The target is an OmpA family membrane protein from Desulfuromonas soudanensis.

Target sequence: MVEGHTDSVGPAAFNLQLSLIRAEKVRRTLIERYGVSAERVEARGFGESLPQADNSTPEGRQKNRRVLVRLLR

Starting minibinder: MSIEERILDAINDLRDAVEKNGASDEARRKADELYVFLKENYKPSEKAIDYYDELLTAIDEFIIDPSLETAEEVKKAFKRVLKANQ

Computed backbone of the complex, before any changes:
């Protein structure tokens, strides 16, 4: 699975939309450039819901703006 | 002045900060402030949303590596947002 995440700045609904857009771009790259089968990779957006760092600092916000690739099974 | 003019001025300030002081904390701070300002104040049209994401990504790349090259990529990305809104 490809997971998109954002910081907490701005509207939560828009951050959800951005996170999916970013995840889909990475998914497409995996399929088109690295030959991953489309049925083996999913894209999912989490918006700002799963912070890993402090959203009150620039450094924390940058860490929260991330795309993760998780192998299923 | 318009929001678009303010954004362009802030983007030019990124390049100017790099020219003056190189890859500095000031340049990174200006870029973080621009990122926050965009997300709080600028909502792209549905046609421009992919380019808007590219703009935000370019700003993050500048924060990672402040340079004239990454500053120019921010400016190019914003111009694509503007074109897509037309």
């Amino acid at each position: 699975m490809v997971e998109g995440h954002t910081d907490s700045v701005g509207p939560a609904a828009f951050n959800l939309q951005l996170s999916l857009i970013r995840a889909e771009k990475v998914r497409r790259t995996l399929i088109e450039r690295y030959g991953v089968s489309a049925e083996r990779v999913e894209a999912r957006g989490f918006g700002e819901s799963l912070p890993q760092a402090d959203n009150s600092t620039p450094e924390g916000r940058q860490k929260n703006r991330r795309v993760l690739v998780r192998l299923l099974r | 002045m318009s929001i678009e003019e303010r954004i362009l001025d802030a983007i030019n300030d990124l390049r100017d900060a790099v020219e003056k002081n190189g890859a500095s904390d000031e340049a990174r701070r200006k870029a973080d402030e621009l990122y926050v300002f965009l997300k709080e104040n600028y909502k792209p049209s549905e046609k421009a949303i992919d380019y808007y994401d590219e703009l935000l990504t370019a700003i993050d790349e500048f924060i990672i590596d402040p340079s004239l090259e990454t500053a120019e990529e921010v400016k190019k990305a914003f111009k694509r947002v503007l074109k897509a809104n037309q």

All structures and binding outcomes here are computed predictions, untested by experiment.

## Variant 1: Asp53Arg/Glu54Gln

Asp53Arg/Glu54Gln, in the binder's helix 3, is predicted to weaken binding greatly, and the starting design remains the reference. Asp53 rests against target Ile21 and Arg22 and forms salt bridges with Arg22 and Lys25, while Glu54 only grazes Lys25. The variant cannot be placed confidently on the target, probably because arginine brings positive charge to an already positive patch.

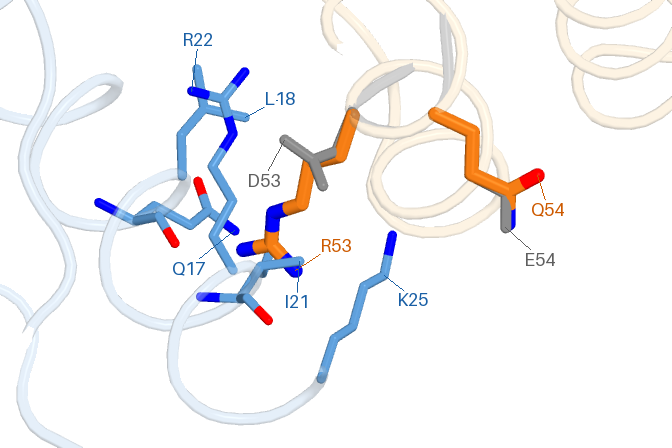
Asp53Arg/Glu54Gln overlaid on the reference pose, with old side chains in gray, new ones in orange and target residues, including Ile21, Arg22 and Lys25, in blue. In every panel, a dashed line is a polar contact in that particular model; the text goes by what most predictions agree on, which may be fewer bonds.

## Variant 2: Tyr35His/Glu54Asp

Tyr35His/Glu54Asp is computed to be favorable and becomes the reference. In helix 2, His35 keeps the tyrosine's packing against target Arg65 but gives up its hydrogen bond to Arg22. The shorter Asp54 gains a salt bridge to target Lys25, as does binder Asp50, and binder Thr57 now hydrogen-bonds to Arg22. Better pairing with these basic residues may explain the result, though neither mutation is tested alone.

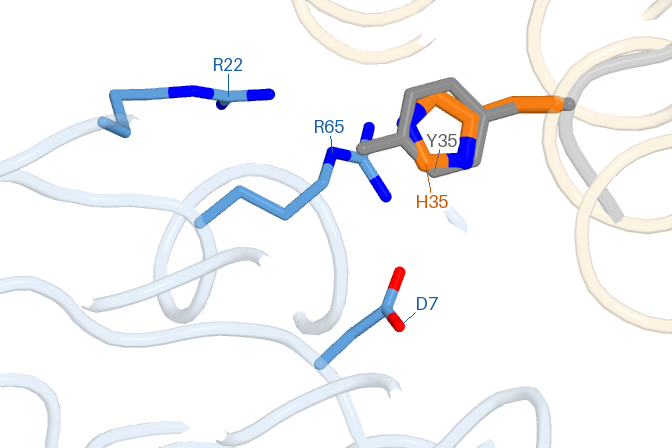
Tyr35His with target Asp7, Arg22 and Arg65.

## Variant 3: Val36Ser/Lys43Arg/Asp50Asn/Asp53Glu

With Val36Ser/Lys43Arg/Asp50Asn/Asp53Glu, predicted binding is improved, and all four mutations are carried forward. Loop residue Arg43 lies against target Pro11 and Phe14, whereas the lysine has no lasting contact. Glu53 retains the aspartate's contacts and, being a methylene longer, also reaches target Leu18. Ser36 still sits on target Val9, and Asn50 keeps a backbone hydrogen bond to target Lys25 while losing the salt bridge. Elsewhere, binder Asp32 pairs with target Arg65, and binder Ile49 leaves Phe14. The added packing plausibly outweighs what is lost.

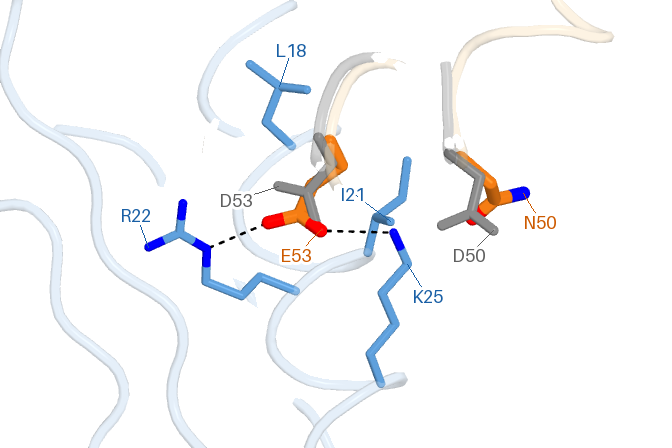
Asp50Asn/Asp53Glu with target Leu18, Ile21, Arg22 and Lys25.

## Variant 4: Lys39Arg/Leu56Phe

Lys39Arg/Leu56Phe gives a large predicted loss and is dropped. Arg39 in helix 2 reproduces the lysine's salt bridge to target Asp7 and its hydrogen bonds to Asn15 and the Val9 backbone. Phe56, like leucine, touches target Leu18. However, binder Tyr52 loses contact with Leu18, and binder Ile63 with target Gln62, suggesting that the bulkier side chains disturb the seating of helix 3.

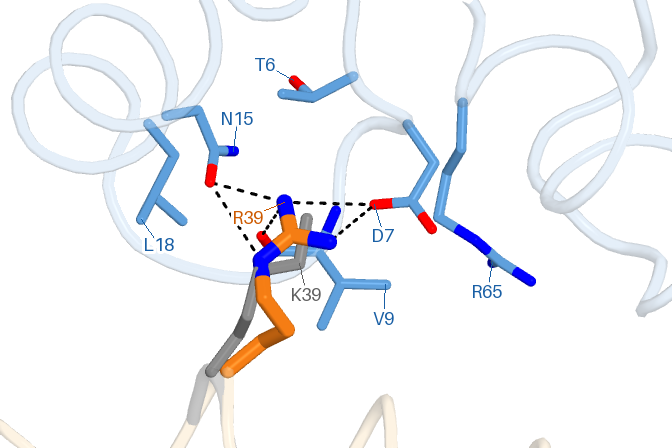
Lys39Arg with target Asp7, Val9 and Asn15.

## Variant 5: Glu40Arg/Asn50Asp/Glu53Asp/Leu56His

Glu40Arg/Asn50Asp/Glu53Asp/Leu56His is predicted to be deleterious, so the reference stands. Arg40 stays against target Val9, Asp50 regains its salt bridge to target Lys25, and binder His35 adds a hydrogen bond to target Arg65. Yet Asp53 and His56 both let go of target Leu18. The extra polar contacts apparently do not make up for the lost hydrophobic packing.

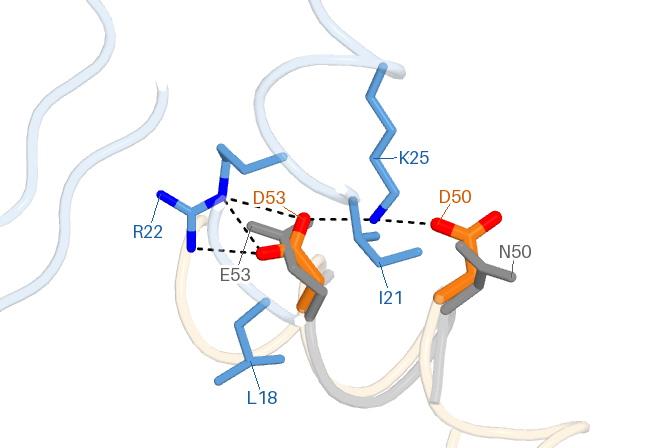
Asn50Asp/Glu53Asp with target Leu18, Ile21, Arg22 and Lys25.

## Variant 6: Asp32Trp/His35Phe

Asp32Trp/His35Phe is computed to be highly unfavorable and is not kept. In the reference, Asp32 lies against target Pro58 and pairs with Arg61 and Arg65, while His35 leans on Arg65. No reliable complex is predicted for the variant. Replacing a carboxylate beside these arginines with a bulky indole is a likely cause, although Phe35 may contribute.

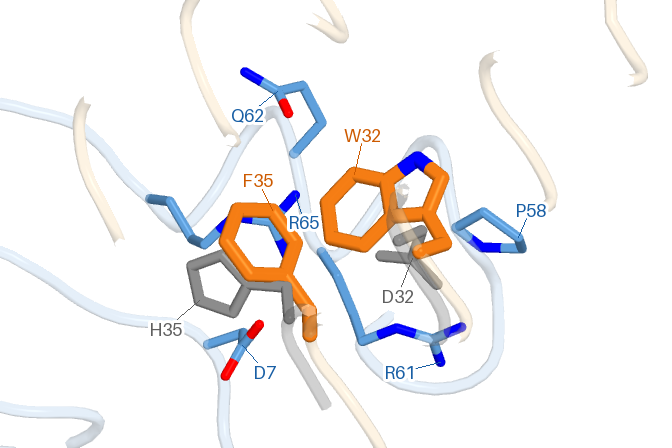
Asp32Trp/His35Phe overlaid on the reference pose, with target Pro58, Arg61 and Arg65.

## Variant 7: Glu40Tyr/Tyr52Arg

Predicted binding is sharply reduced by Glu40Tyr/Tyr52Arg, which is discarded. Binder Glu40 normally touches target Val9, and binder Tyr52 covers target Phe14 and Leu18. The variant's placement is uncertain, so its contacts are unknown, but a charged arginine would seem a poor substitute for an aromatic ring on that hydrophobic surface.

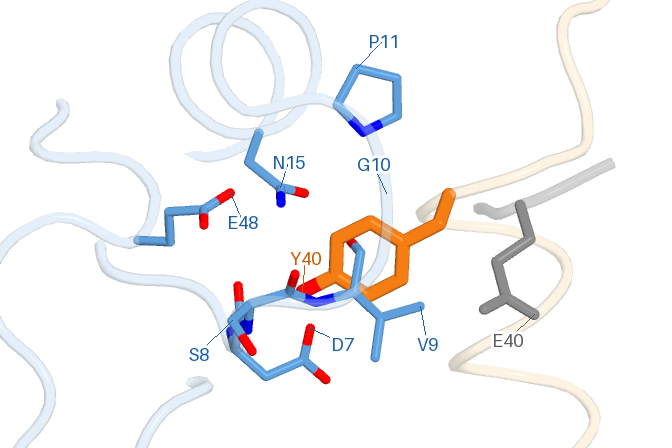
Glu40Tyr overlaid on the reference pose, with target Asp7, Val9 and Pro11.

## Variant 8: Tyr52Phe/Glu53Lys

Tyr52Phe/Glu53Lys is predicted to weaken binding severely, leaving the reference in place. The variant has no dependable binding mode. Phenylalanine preserves the ring that meets target Phe14 and Leu18, so suspicion falls mainly on Lys53, which reverses the charge facing target Arg22 and Lys25.

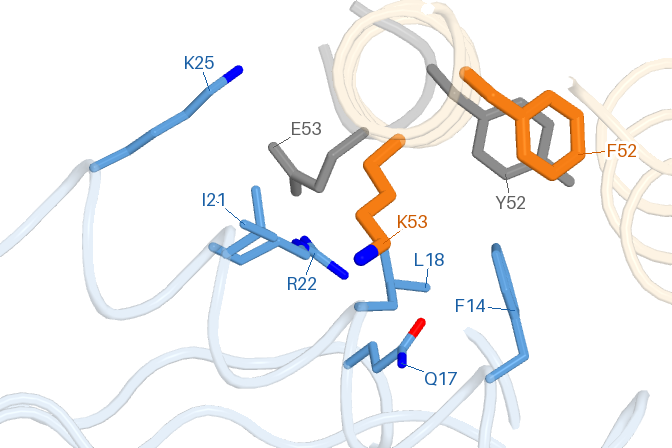
Tyr52Phe/Glu53Lys with target Phe14, Leu18, Arg22 and Lys25.

## Variant 9: Ile49Val/Glu53Arg

Ile49Val/Glu53Arg brings a large predicted loss and is set aside. In the reference, Ile49 nestles against target Gln17 and Ile21, and Glu53 pairs with target Arg22 and Lys25. Again no confident complex emerges. Trimming isoleucine to valine is a mild change, so charge repulsion at position 53 is the likelier explanation.

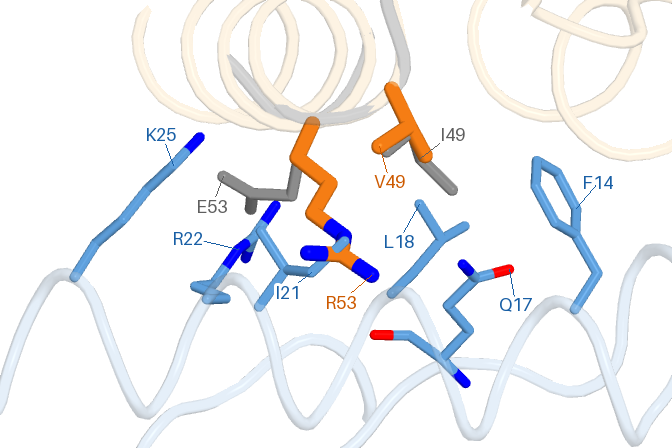
Ile49Val/Glu53Arg overlaid on the reference pose, with target Gln17, Ile21, Arg22 and Lys25.

## Variant 10: His35Tyr/Asn50Ile/Tyr52Phe/Glu53Val

His35Tyr/Asn50Ile/Tyr52Phe/Glu53Val is computed to be unfavorable and is not adopted. Tyr35, Phe52 and Val53 preserve the packing of the residues they replace, but valine cannot form salt bridges with target Arg22 and Lys25. Ile50 loses the backbone hydrogen bond to Lys25, and binder Thr57 and Asp60 lose their hydrogen bond and salt bridge to Arg22. Packing alone seems insufficient at this basic patch.

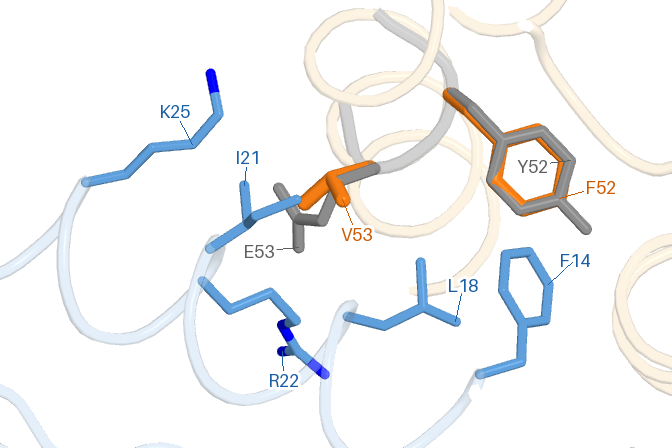
Tyr52Phe/Glu53Val with target Phe14, Leu18, Ile21, Arg22 and Lys25.

## Variant 11: His35Tyr/Asn50Ile/Glu53Asp/Asp54Glu

His35Tyr/Asn50Ile/Glu53Asp/Asp54Glu is predicted to be strongly deleterious, and the reference holds. Tyr35 recovers its hydrogen bond to target Arg22, but binder Thr57 and Asp60 lose their links to that arginine. Asp53 falls short of target Leu18, while Ile50 and Glu54 trade their polar bonds to target Lys25 for glancing contact. These losses along helix 3 probably add up.

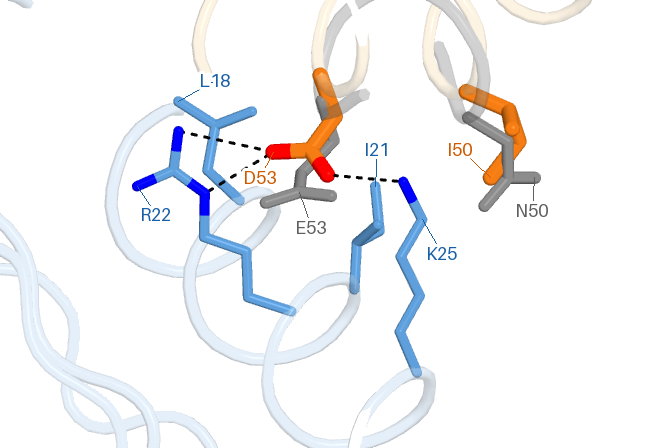
Asn50Ile/Glu53Asp with target Leu18, Ile21, Arg22 and Lys25.

## Variant 12: Glu53Asp/Glu61Lys

With Glu53Asp/Glu61Lys, predicted binding is reduced, and neither mutation is kept. Binder position 61 makes no steady target contact with either side chain. Asp53 retains the salt bridges to target Arg22 and Lys25 but misses Leu18. This points to the value of glutamate's reach, although a longer-range effect of the charge reversal at 61 cannot be excluded.

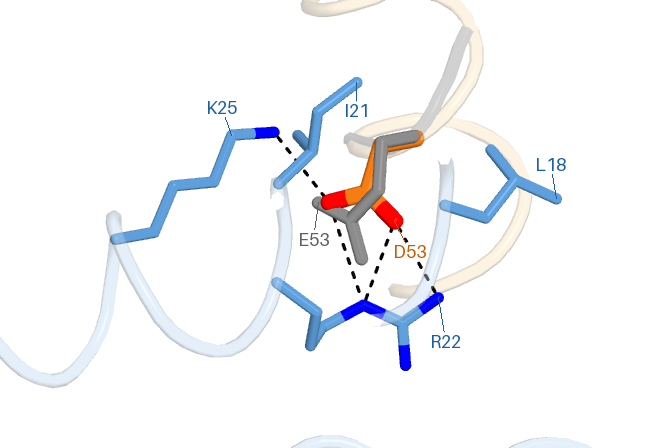
Glu53Asp with target Leu18, Ile21, Arg22 and Lys25.

## Variant 13: Ser36Asp/Glu53Ser

Ser36Asp/Glu53Ser is computed to be very unfavorable and is dropped. Small, neutral Ser53 loses the glutamate's salt bridges and scarcely reaches target Leu18, Ile21 and Arg22. Asp36 still touches target Val9 and pairs with target Arg61, but binder Asp32 loses its own bridge to that arginine. The new carboxylate also sits near target Asp7, where repulsion may add to the cost.

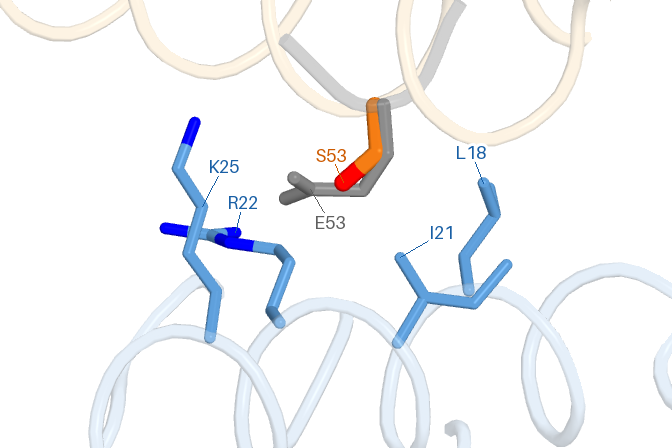
Glu53Ser with target Leu18, Ile21, Arg22 and Lys25.

## Variant 14: Glu40Arg/Asn85Glu

Glu40Arg/Asn85Glu is predicted to strengthen binding and becomes the reference. Arg40 rests on target Val9 just as the glutamate does, and position 85, in binder helix 4, has no stable target contact before or after. The contacts do not explain the result, and neither mutation can be credited alone.

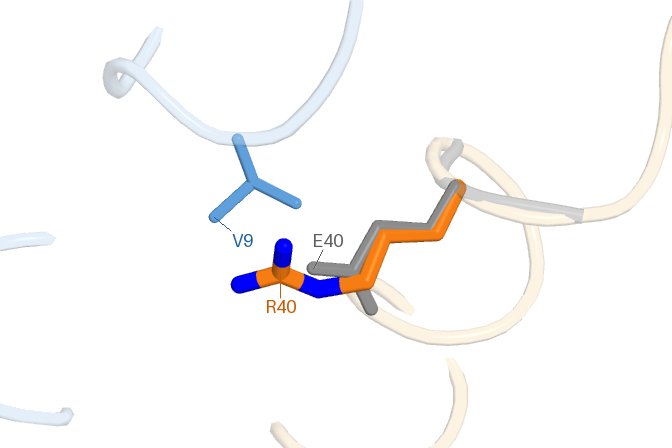
Glu40Arg with target Val9.

## Variant 15: Asp54Glu/Thr57Tyr

Asp54Glu/Thr57Tyr is predicted to be roughly neutral, so the reference is retained. Glu54 keeps the salt bridge to target Lys25, packs against it and also pairs with Arg22. Tyr57 lies along Arg22, which the threonine only brushes in the current reference. Binder Asp60 meanwhile loses its bridge to Arg22, so the arginine may simply be exchanging partners.

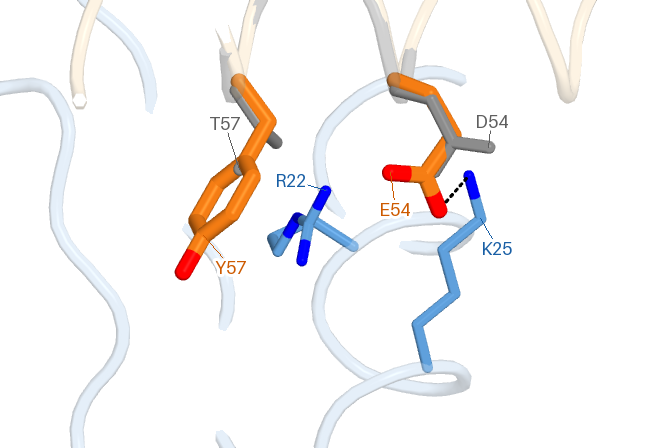
Asp54Glu/Thr57Tyr with target Arg22 and Lys25.

## Variant 16: His35Tyr/Ile49Leu/Glu53Arg/Ile64Tyr

His35Tyr/Ile49Leu/Glu53Arg/Ile64Tyr produces a large predicted loss and is rejected. In the reference, His35 meets target Arg65, Ile49 meets target Gln17 and Ile21, and Ile64 skims target Gln62. Like every variant with a basic residue at 53, this one cannot be positioned reliably. Repulsion from target Arg22 and Lys25 is the probable cause, though the other mutations may contribute.

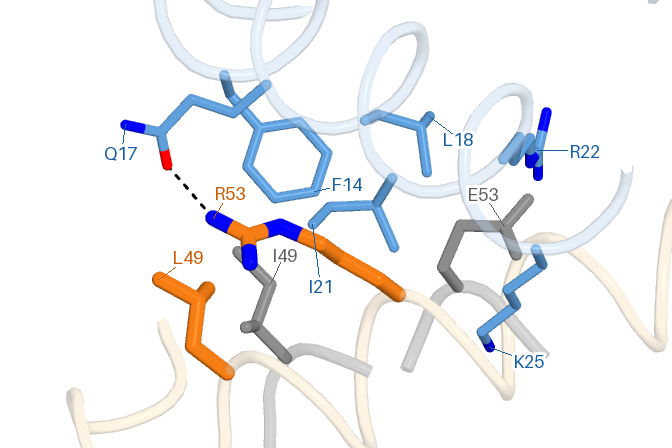
Ile49Leu/Glu53Arg overlaid on the reference pose, with target Gln17, Ile21, Arg22 and Lys25.

## What the target wants

The best design is variant 14, whose interface is confidently modelled and whose predicted binding is far better than that of the start. It carries Tyr35His/Val36Ser/Glu40Arg/Lys43Arg/Asp50Asn/Asp53Glu/Glu54Asp/Asn85Glu.

Final sequence: MSIEERILDAINDLRDAVEKNGASDEARRKADELHSFLKRNYRPSEKAINYYEDLLTAIDEFIIDPSLETAEEVKKAFKRVLKAEQ

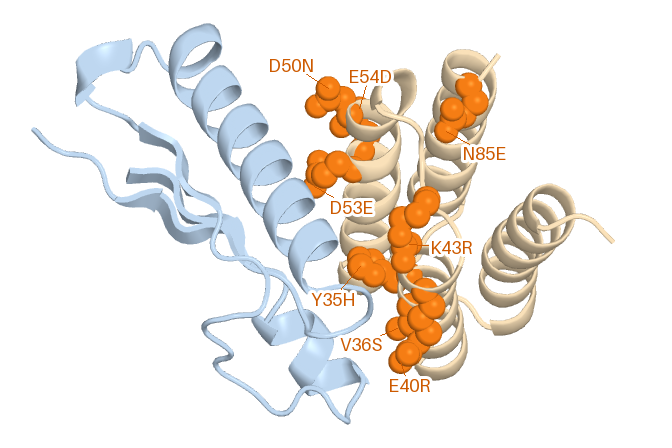
The final complex, with the target in pale blue, the binder in pale orange and side chains that differ from the start as orange spheres.

The predictions favor a binder that offers acids to the target's basic residues while covering the hydrophobic surface beside them. The clearest preference is for glutamate at binder position 53, which pairs with target Arg22 and Lys25 and still reaches Leu18. Binder Asp54, Asp60 and Asp32 extend the charge pairing across target Lys25, Arg22, Arg65 and Arg61, while binder Lys39 engages target Asp7, Val9 and Asn15.

For packing, the favored design sets an aromatic ring at 52 and aliphatic side chains at 49 and 56 against target Phe14, Leu18 and Ile21. The binder's Arg43 and Pro44 add cover around Phe14, its His35 and Ile63 meet target Arg65 and Gln62, and its positions 36 and 40 rest on target Val9.

Above all, the predictions disfavor positive charge at 53, and variants with shorter or neutral residues there also fare worse. More tentatively, since these mutations never come alone, they argue against tryptophan at 32, an acid at 36, isoleucine at 50, arginine at 52 and extra bulk at 39 and 56.